The starting design is a 122-residue nanobody against a DUF3368 domain-containing protein from a Candidatus Woesearchaeota archaeon.

Target: MAKVVVVNSSPIIAFGKIGRLEILSKLFSNIHISEQVYKEIIFKPNYAETIAVKKAVEEDNWVKVHKSREVTNLLGVGESSSLGLALKLKQPLIIDDKKAVFIANTLGIECHGTLYVILLALKKKIIMNKKEAIDVVNHLISNKLYLSSDVLSEFYAMLEKIKV

Starting nanobody: QVQLVESGGGLVQAGASLRLSCAASGSTITSRPTVMGWYRQAPGKQRELVAAINIGNGITNYADSVKGRFTISRDRAKNMVYLQMNSLKPEDTAVYYCNFLRLVDGELLESWGQGTQVTVSS

Modelled complex:
């Protein structure tokens, strides 16, 4: 089943950096980002992730950019506008910031981190096996995706439970 | 519409404890989705999360720097949120602000208190 999601800058940049942005397009029929998130991404011209995301927005049209309010001063600009967009569209949010996840969950907004996307891709056979899933996570970490020990431990526990 | 008043700040020695209180009035703590919490700002630094609590179910979130030393709690009957700060360090010196965030009809309502100074000397 195709799924519509709002994505914050960290997850989309992370997949862009490792050249695996297609994981998002294969999992979700529509990806929505705020204007603030898009501006953050394209602020760094000539980076591989910038080029990949611009192509997805401007040429391939599977990433949609929306005006959105920064709905709280508790979060950074990207997180606050992504939360605002998820509220407006009534769609799940993909976001890694722990404070944003806590607030979203408290407010009843379905949200997940980048590593959840990898687990979902494995379940949907977009990522073919557990070795590939681990390789993707390792590539994300080596490309500066910050993951706490708790998040990483949860990923490996859930990975072990998946039957592929 | 929600007014927040912090109290309990002061000057203490390293290793001491303080308890901050935040009294909420107006449209108060209810069953609606509500986050309350404590943020702090040291001179020349950005405001940062210290602790937050889901008013409905009591689930908490803490900054790594205070985990194990600080405890956030709520008293729904008194419309109060507390921050118990133990084993205080000079690095904890800041203005501490109470924050309120509630979802009402698809809109986020946010309020801040005026702040209370906490100073921890060596």
């Amino acid at each position: 089943m195709a799924k519509v999601v709002v994505v914050n800058s960290s997850p989309i940049i992370a997949f862009g950096k490792i050249g695996r942005l297609e994981i998002l397009s294969k999992l979700f029929s529509n990806i929505h980002i705020s204007e603030q998130v898009y501006k953050e991404i394209i602020f760094k011209p000539n980076y591989a992730e910038t080029i990949a995301v611009k192509k997805a927005v401007e040429e391939d049209n599977w990433v949609k950019v929306h005006k959105s309010r920064e709905v709280t001063n508790l979060l950074g600009v990207g997180e606050s506008s992504s939360l605002g967009l998820a509220l407006k569209l009534k769609q799940p949010l993909i976001i890694d910031d722990k404070k944003a996840v806590f607030i979203a969950n408290t407010l009843g907004i379905e949200c997940h981190g980048t590593l959840y996307v990898i687990l979902l891709a494995l379940k949907k056979k977009i990522i073919m096996n557990k070795k590939e899933a681990i390789d993707v996570v390792n590539h994300l970490i080596s490309n500066k995706l910050y993951l706490s020990s708790d998040v990483l431990s949860e990923f490996y526990a859930m990975l072990e439970k998946i039957k592929v | 519409q929600v007014q927040l008043v912090e109290s309990g700040g002061g000057l203490v020695q390293a290793g001491a404890s303080l308890r901050l209180s935040c009294a909420a009035s107006g449209s108060t703590i209810t069953s609606r989705p509500t986050v309350m919490g404590w943020y702090r700002q040291a001179p020349g630094k950005q405001r940062e999360l210290v602790a937050a609590i889901n008013i409905g179910n009591g689930i908490t979130n803490y900054a790594d720097s205070v985990k194990g030393r600080f405890t956030i709690s709520r008293d729904r009957a008194k419309n109060m949120v507390y921050l118990q700060m133990n084993s205080l360090k000079p690095e904890d010196t800041a203005v501490y602000y109470c924050n309120f965030l509630r979802l009402v009809d698809g809109e986020l309502l946010e309020s801040w208190g005026q702040g209370t100074q906490v100073t921890v000397s060596s």

Numbering runs sequentially along each chain, not by an antibody scheme. Every structure and binding effect described here is computed rather than measured.

The binder's CDR1 and CDR2 lie against a target helix carrying Phe102, Thr106 and Leu107. CDR3 reaches the target's Val71, Leu87 and Leu107, and joins framework residues around the target's Thr72 to Leu74 loop. Each candidate edits the working design, meaning the best binder so far.

## Candidate 1: V35N

Val35 in CDR1 rests against target Phe102 and Thr106. With V35N, the binder is predicted to fall far short of the working design, and no reliable pose emerges. A polar amide probably suits this spot beside an aromatic ring less well than compact, nonpolar valine.

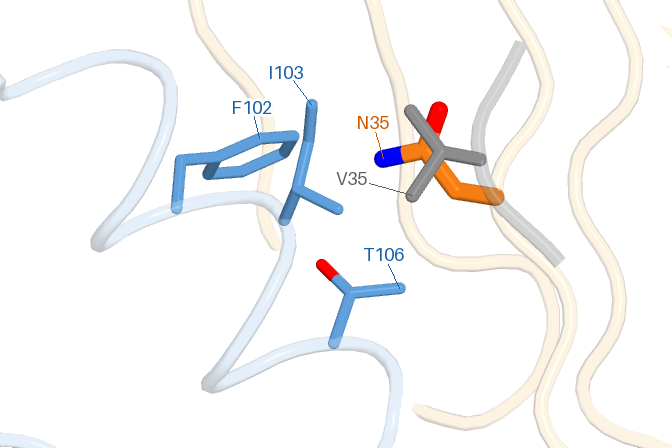
V35N beside target Phe102, Ile103 and Thr106, with the old side chain gray, the new one orange and target residues blue. The close-ups each come from a single predicted structure, whose polar contacts are dashed; a bond that most other predictions lack is treated as absent in the text.

## Candidate 2: L101V

Leu101 in CDR3 contacts target Thr72 and Leu74. The computed call for L101V is a loss, with the binder's placement uncertain. Valine is still hydrophobic, so the likely problem is its shorter reach.

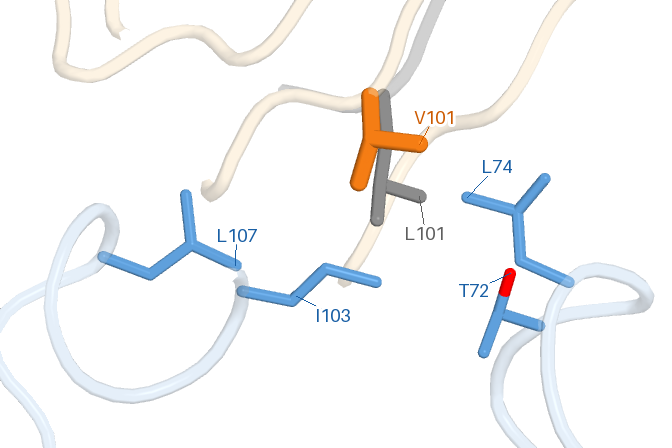
L101V with target Thr72, Leu74, Ile103 and Leu107.

## Candidate 3: I59R+L103R+L108V

Ile59 in CDR2 grazes target Phe102. In CDR3, Leu103 and Leu108 both lean on target Leu87 and Leu107, and Leu108 also meets target Val71. With these edits installed, the nanobody is expected to bind better, and it becomes the working design.

Arg103 keeps the packing and adds hydrogen bonds to the target backbone at Leu107 and Gly108. Val108 gives up target Leu87, Arg59 stays marginal, and binder Leu101 picks up target Ile103. The new hydrogen bonds are a plausible cause, though no edit is isolated.

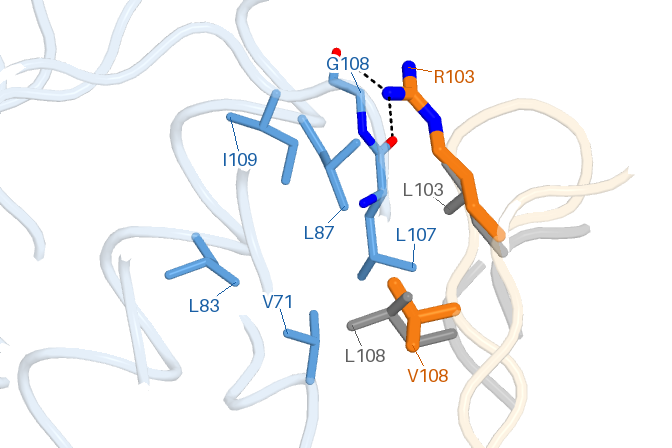
L103R and L108V with target Val71, Leu87, Leu107 and Gly108.

## Candidate 4: V35R

Binder Val35 now sits against target Thr106. V35R is predicted to underperform the working design badly, and no convincing pose is found. As with asparagine, polarity is probably unwelcome, and arginine adds considerable bulk.

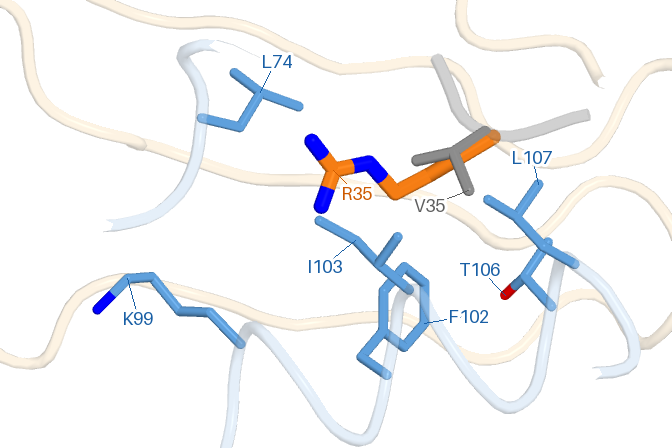
V35R laid onto the earlier pose, near target Phe102, Ile103 and Thr106.

## Candidate 5: A52P+R59L+N99V+G106I

In CDR2, Ala52 contacts target Phe102 and Arg59 skims it. In CDR3, Asn99 contacts target Leu74 and Gly106 skims target Leu87. The prediction is a large loss, without a dependable pose. Proline may distort the strand at position 52, but any of the four edits could contribute.

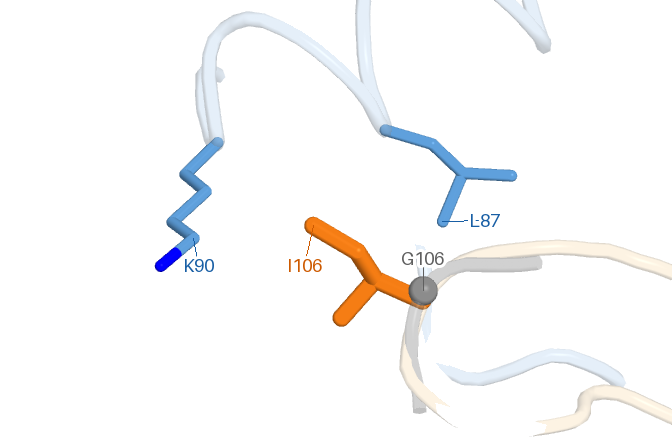
G106I laid onto the earlier pose, beside target Leu87 and Lys90.

## Candidate 6: N99Q

Binder Asn99 lies against target Leu74, and N99Q lengthens it by one methylene. The modelled result is a far inferior binder with no settled placement. Since the amide is retained, this suggests a tight limit on size or geometry.

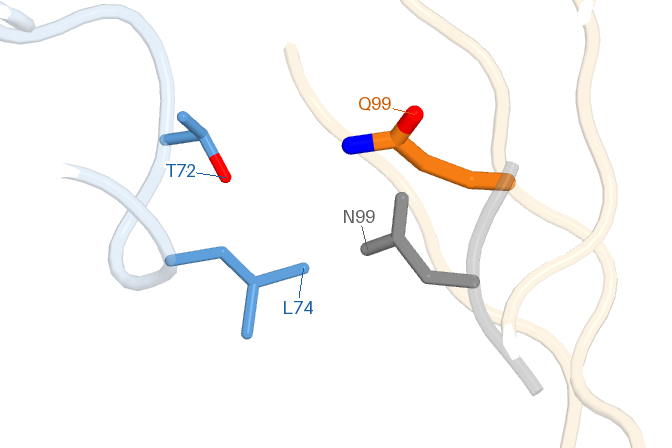
N99Q with target Thr72 and Leu74.

## Candidate 7: G106D

Gly106 in CDR3 only brushes target Leu87. G106D is predicted to outperform the working design and is carried forward. Asp106 forms a salt bridge with target Lys90, so the gain probably comes from engaging a residue that glycine cannot reach.

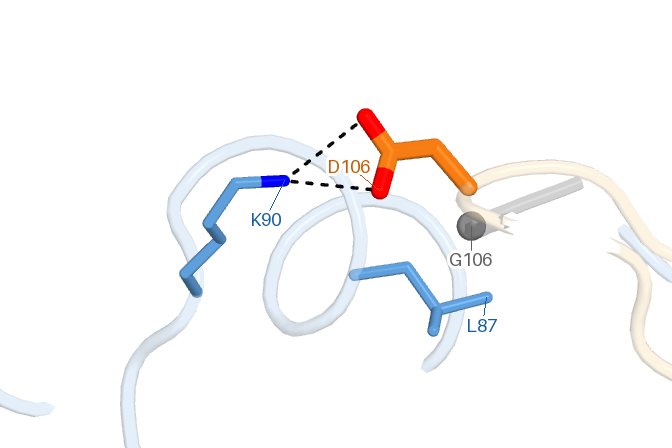
G106D with target Leu87 and Lys90.

## Candidate 8: T34Y+R59D+N61D

Thr34 in CDR1 grazes target Thr106. In CDR2, Arg59 grazes target Phe102 while Asn61 rests on it. The computed call is a loss.

Asp61 keeps that contact and gains a salt bridge to target Lys98, while Tyr34 and Asp59 remain peripheral. However, binder Pro33 loses target Leu107, and binder Asp106 loses its bridge to Lys90. The new charge pair apparently fails to repay the disruption elsewhere.

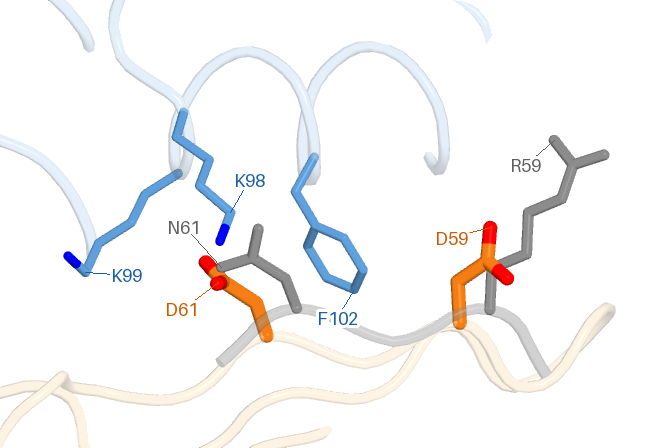
N61D and R59D with target Lys98, Lys99 and Phe102.

## Candidate 9: T34S

T34S removes a methyl group from binder Thr34, which hardly meets target Thr106. The result is expected to be an inferior binder. Ser34 makes the same faint contact, so the contacts do not explain the drop.

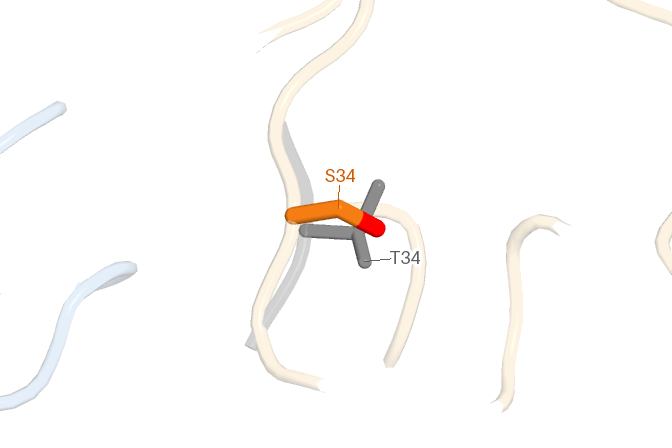
T34S, with no target residue close enough to draw.

## Candidate 10: T60L+D106E+E110F

Thr60 in CDR2 skims target Phe102. In CDR3, Asp106 pairs with target Lys90, and Glu110 hydrogen-bonds to target Thr72 and the Asn73 backbone. This candidate is predicted to trail the working design by a wide margin and has no trustworthy pose. Phenylalanine's side chain cannot make those hydrogen bonds, a likely cost that cannot be separated from the other edits.

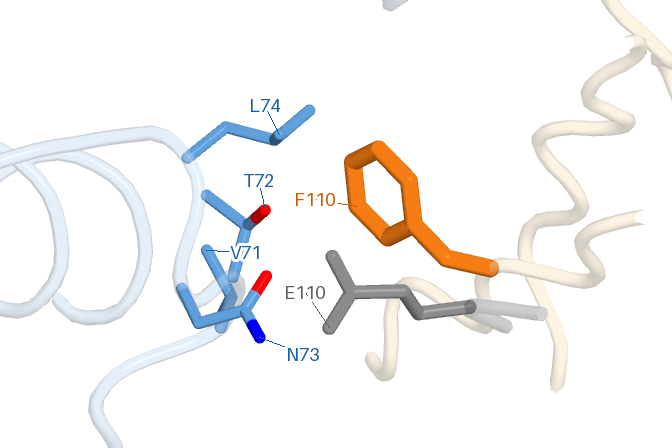
E110F with target Val71, Thr72, Asn73 and Leu74.

## Candidate 11: P33L

Pro33 in CDR1 rests on target Leu107. The predicted call for P33L is essentially no change, so the working design keeps proline. Leu33 makes the same contact, suggesting that either nonpolar side chain serves.

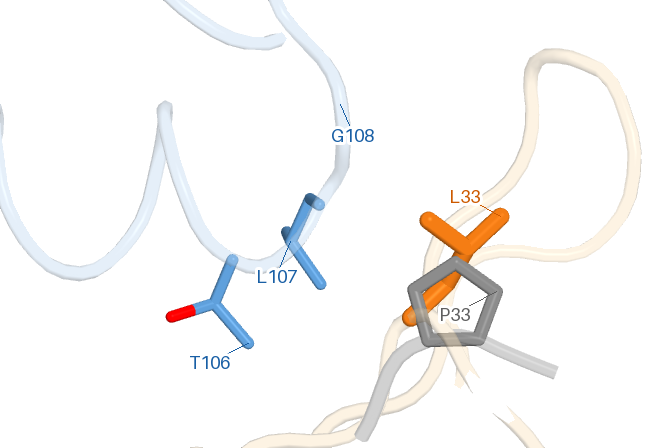
P33L with target Thr106, Leu107 and Gly108.

## Candidate 12: T34H+V35Q+N54H+T60I

Binder Val35 and Asn54 contact target Thr106, while binder Thr34 and Thr60 brush target Thr106 and Phe102, respectively. With these four edits, modelled binding is weaker.

Gln35 contacts Phe102 and hydrogen-bonds to Thr106, His54 stays on Thr106, and the other two remain marginal. Binder Pro33 loses target Leu107, and binder Leu101 trades target Thr72 for Leu107. This fits a dislike of polar residues at position 35 without proving it.

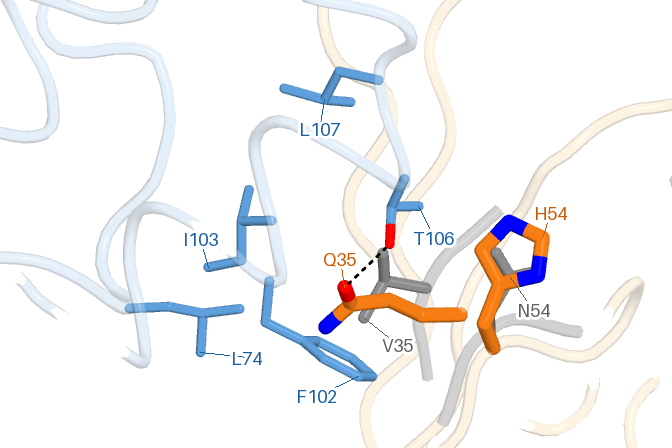
V35Q and N54H with target Phe102, Thr106 and Leu107.

## Candidate 13: D106Y

Binder Asp106 holds the salt bridge to target Lys90. D106Y is predicted to perform like the working design, and aspartate stays. Tyr106 lies against target Leu87 and Lys90, so packing can apparently substitute for charge pairing here.

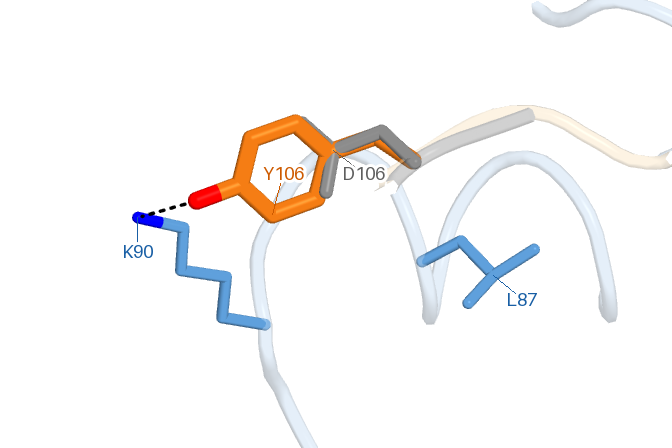
D106Y with target Leu87 and Lys90.

## Candidate 14: G58T

Gly58 in CDR2 has no consistent contact with the target. The computed call for G58T is no real change, and the edit is not kept. Thr58 finds no lasting partner either, which probably explains the indifference.

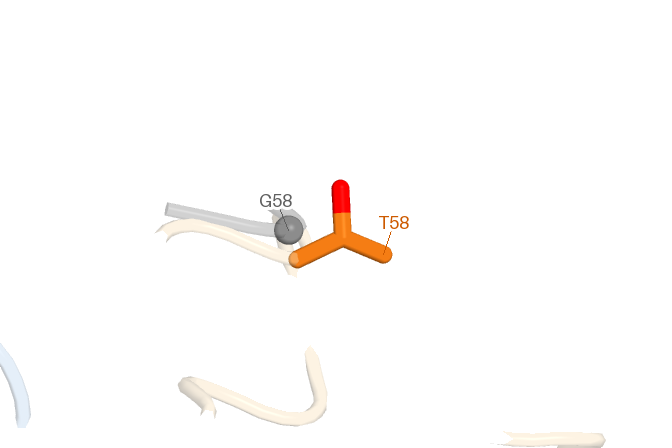
G58T, with no target residue close enough to draw.

## Candidate 15: P33Y+A52S+I53A+R103L

Binder Pro33 contacts target Leu107, while binder Ala52 rests on target Phe102 and its neighbour Ile53 skims that ring. Binder Arg103 lies along target Leu87 and Leu107, bonding to the latter's backbone. Together these edits are expected to give a far poorer binder, and no clear pose emerges. Leucine cannot supply arginine's hydrogen bond, but the starting design docks with Leu103, so the other edits probably contribute.

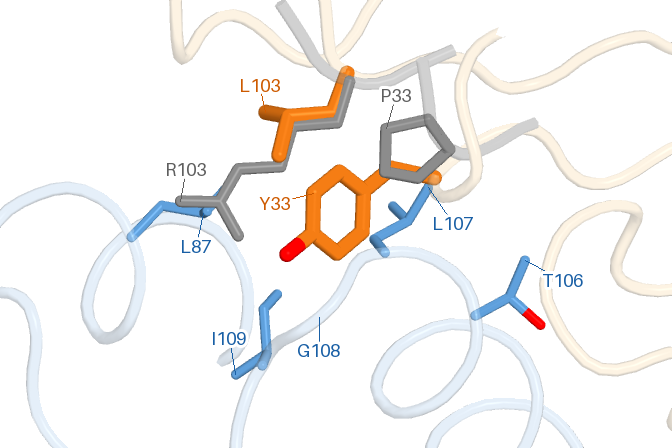
R103L and P33Y laid onto the earlier pose, near target Leu87, Leu107 and Gly108.

## Candidate 16: E107I

Glu107 in CDR3 forms a salt bridge with target Arg69. E107I roughly matches the working design in predicted binding and is not adopted. Ile107 only brushes Arg69, so the bridge seems to be worth little, as is common for solvent-exposed charge pairs.

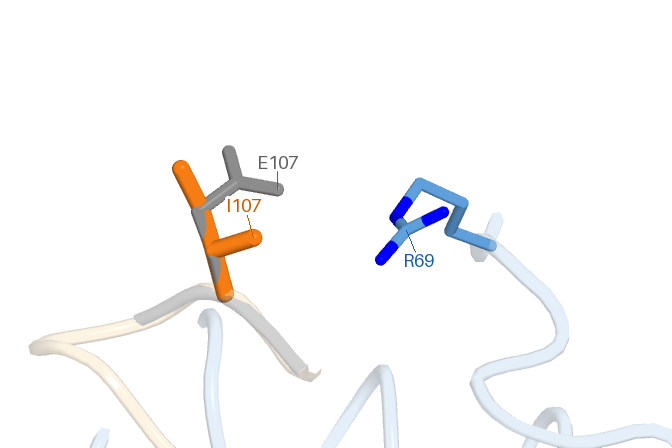
E107I with target Arg69.

## Candidate 17: P33L+T34S+I55S+V108L

In CDR1, Pro33 contacts target Leu107 and Thr34 grazes target Thr106. Ile55 in CDR2 has no stable partner, and Val108 in CDR3 meets target Val71 and Leu107. The predicted call is a gain, and all four edits enter the working design.

Leu108 regains target Leu87 and makes a backbone hydrogen bond to target Arg69. Leu33 keeps its contact, Ser34 stays peripheral, and Ser55 remains unengaged. Framework Tyr39 and Arg47 now meet target Asn73, Tyr39 with a hydrogen bond. Meanwhile, binder Leu101 loses target Leu74 and Ile103, and binder Glu107 loses its salt bridge.

Alone, P33L is neutral and T34S unfavourable, so the benefit probably comes from V108L, I55S or the combination.

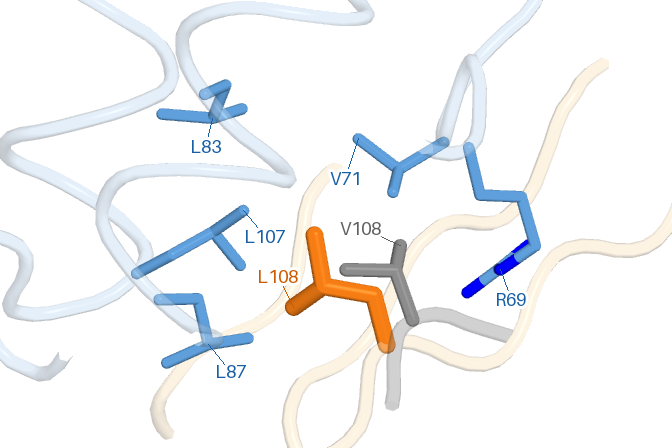
V108L with target Arg69, Val71, Leu87 and Leu107.

## Candidate 18: A52S+N54D+D106E+L108I

In CDR2, Ala52 rests on target Phe102 and Asn54 hydrogen-bonds to target Thr106. In CDR3, Asp106 pairs with target Lys90, while Leu108 contacts target Val71, Leu87 and Leu107 and bonds to Arg69. With these edits installed, the binder is predicted to be far inferior.

Asp54 keeps its hydrogen bond, but Ser52 scarcely reaches Phe102, Glu106 touches Lys90 without a salt bridge, and Ile108 packs without the backbone bond. Binder Tyr39 and Arg47 lose their new contacts with target Asn73, although binder Leu101 and Trp112 gain packing. Several small mismatches probably add up.

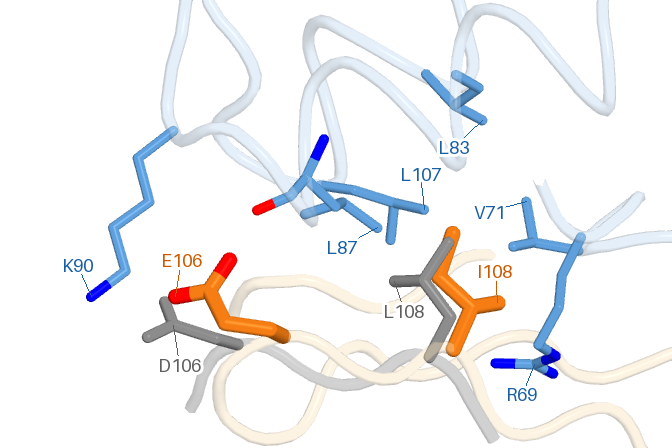
L108I and D106E with target Arg69, Val71, Leu87 and Lys90.

## The final design

The best overall is candidate 17, predicted to bind far better than the start. It carries P33L+T34S+I55S+I59R+L103R+G106D, with position 108 back to leucine.

Final nanobody: QVQLVESGGGLVQAGASLRLSCAASGSTITSRLSVMGWYRQAPGKQRELVAAINSGNGRTNYADSVKGRFTISRDRAKNMVYLQMNSLKPEDTAVYYCNFLRRVDDELLESWGQGTQVTVSS

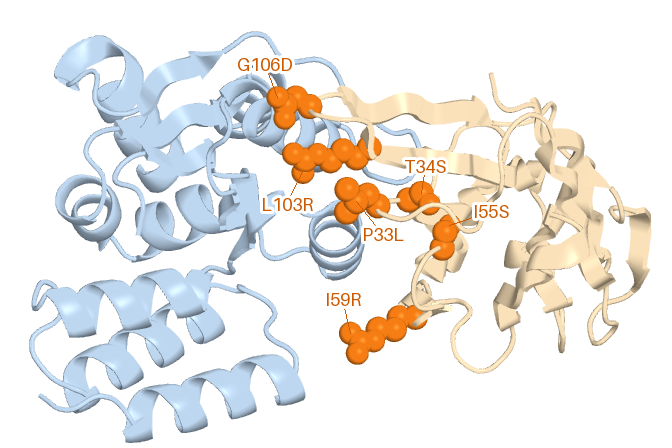
The final complex, with the target pale blue, the binder pale orange and side chains that differ from the start as orange spheres.

The predictions favor nonpolar cover for target Val71, Leu87 and Leu107, bordered by polar contacts. On the binder, that means leucines at 101 and 108, Arg103 reaching the target backbone, and aspartate or tyrosine at 106 to engage target Lys90. Small Val35 and Ala52 suit the target's Phe102 and Thr106 face, with binder Asn54 adding a hydrogen bond. Binder Tyr39, Arg47, Asn99 and Glu110 hold the target loop around Asn73 and Leu74.

Binder positions 33, 58 and 107 show some tolerance. The predictions argue against polar or bulky residues at 35, shortening Leu101 and lengthening Asn99. Less certainly, because those edits come only in groups, they also disfavor replacing Ala52 or Glu110.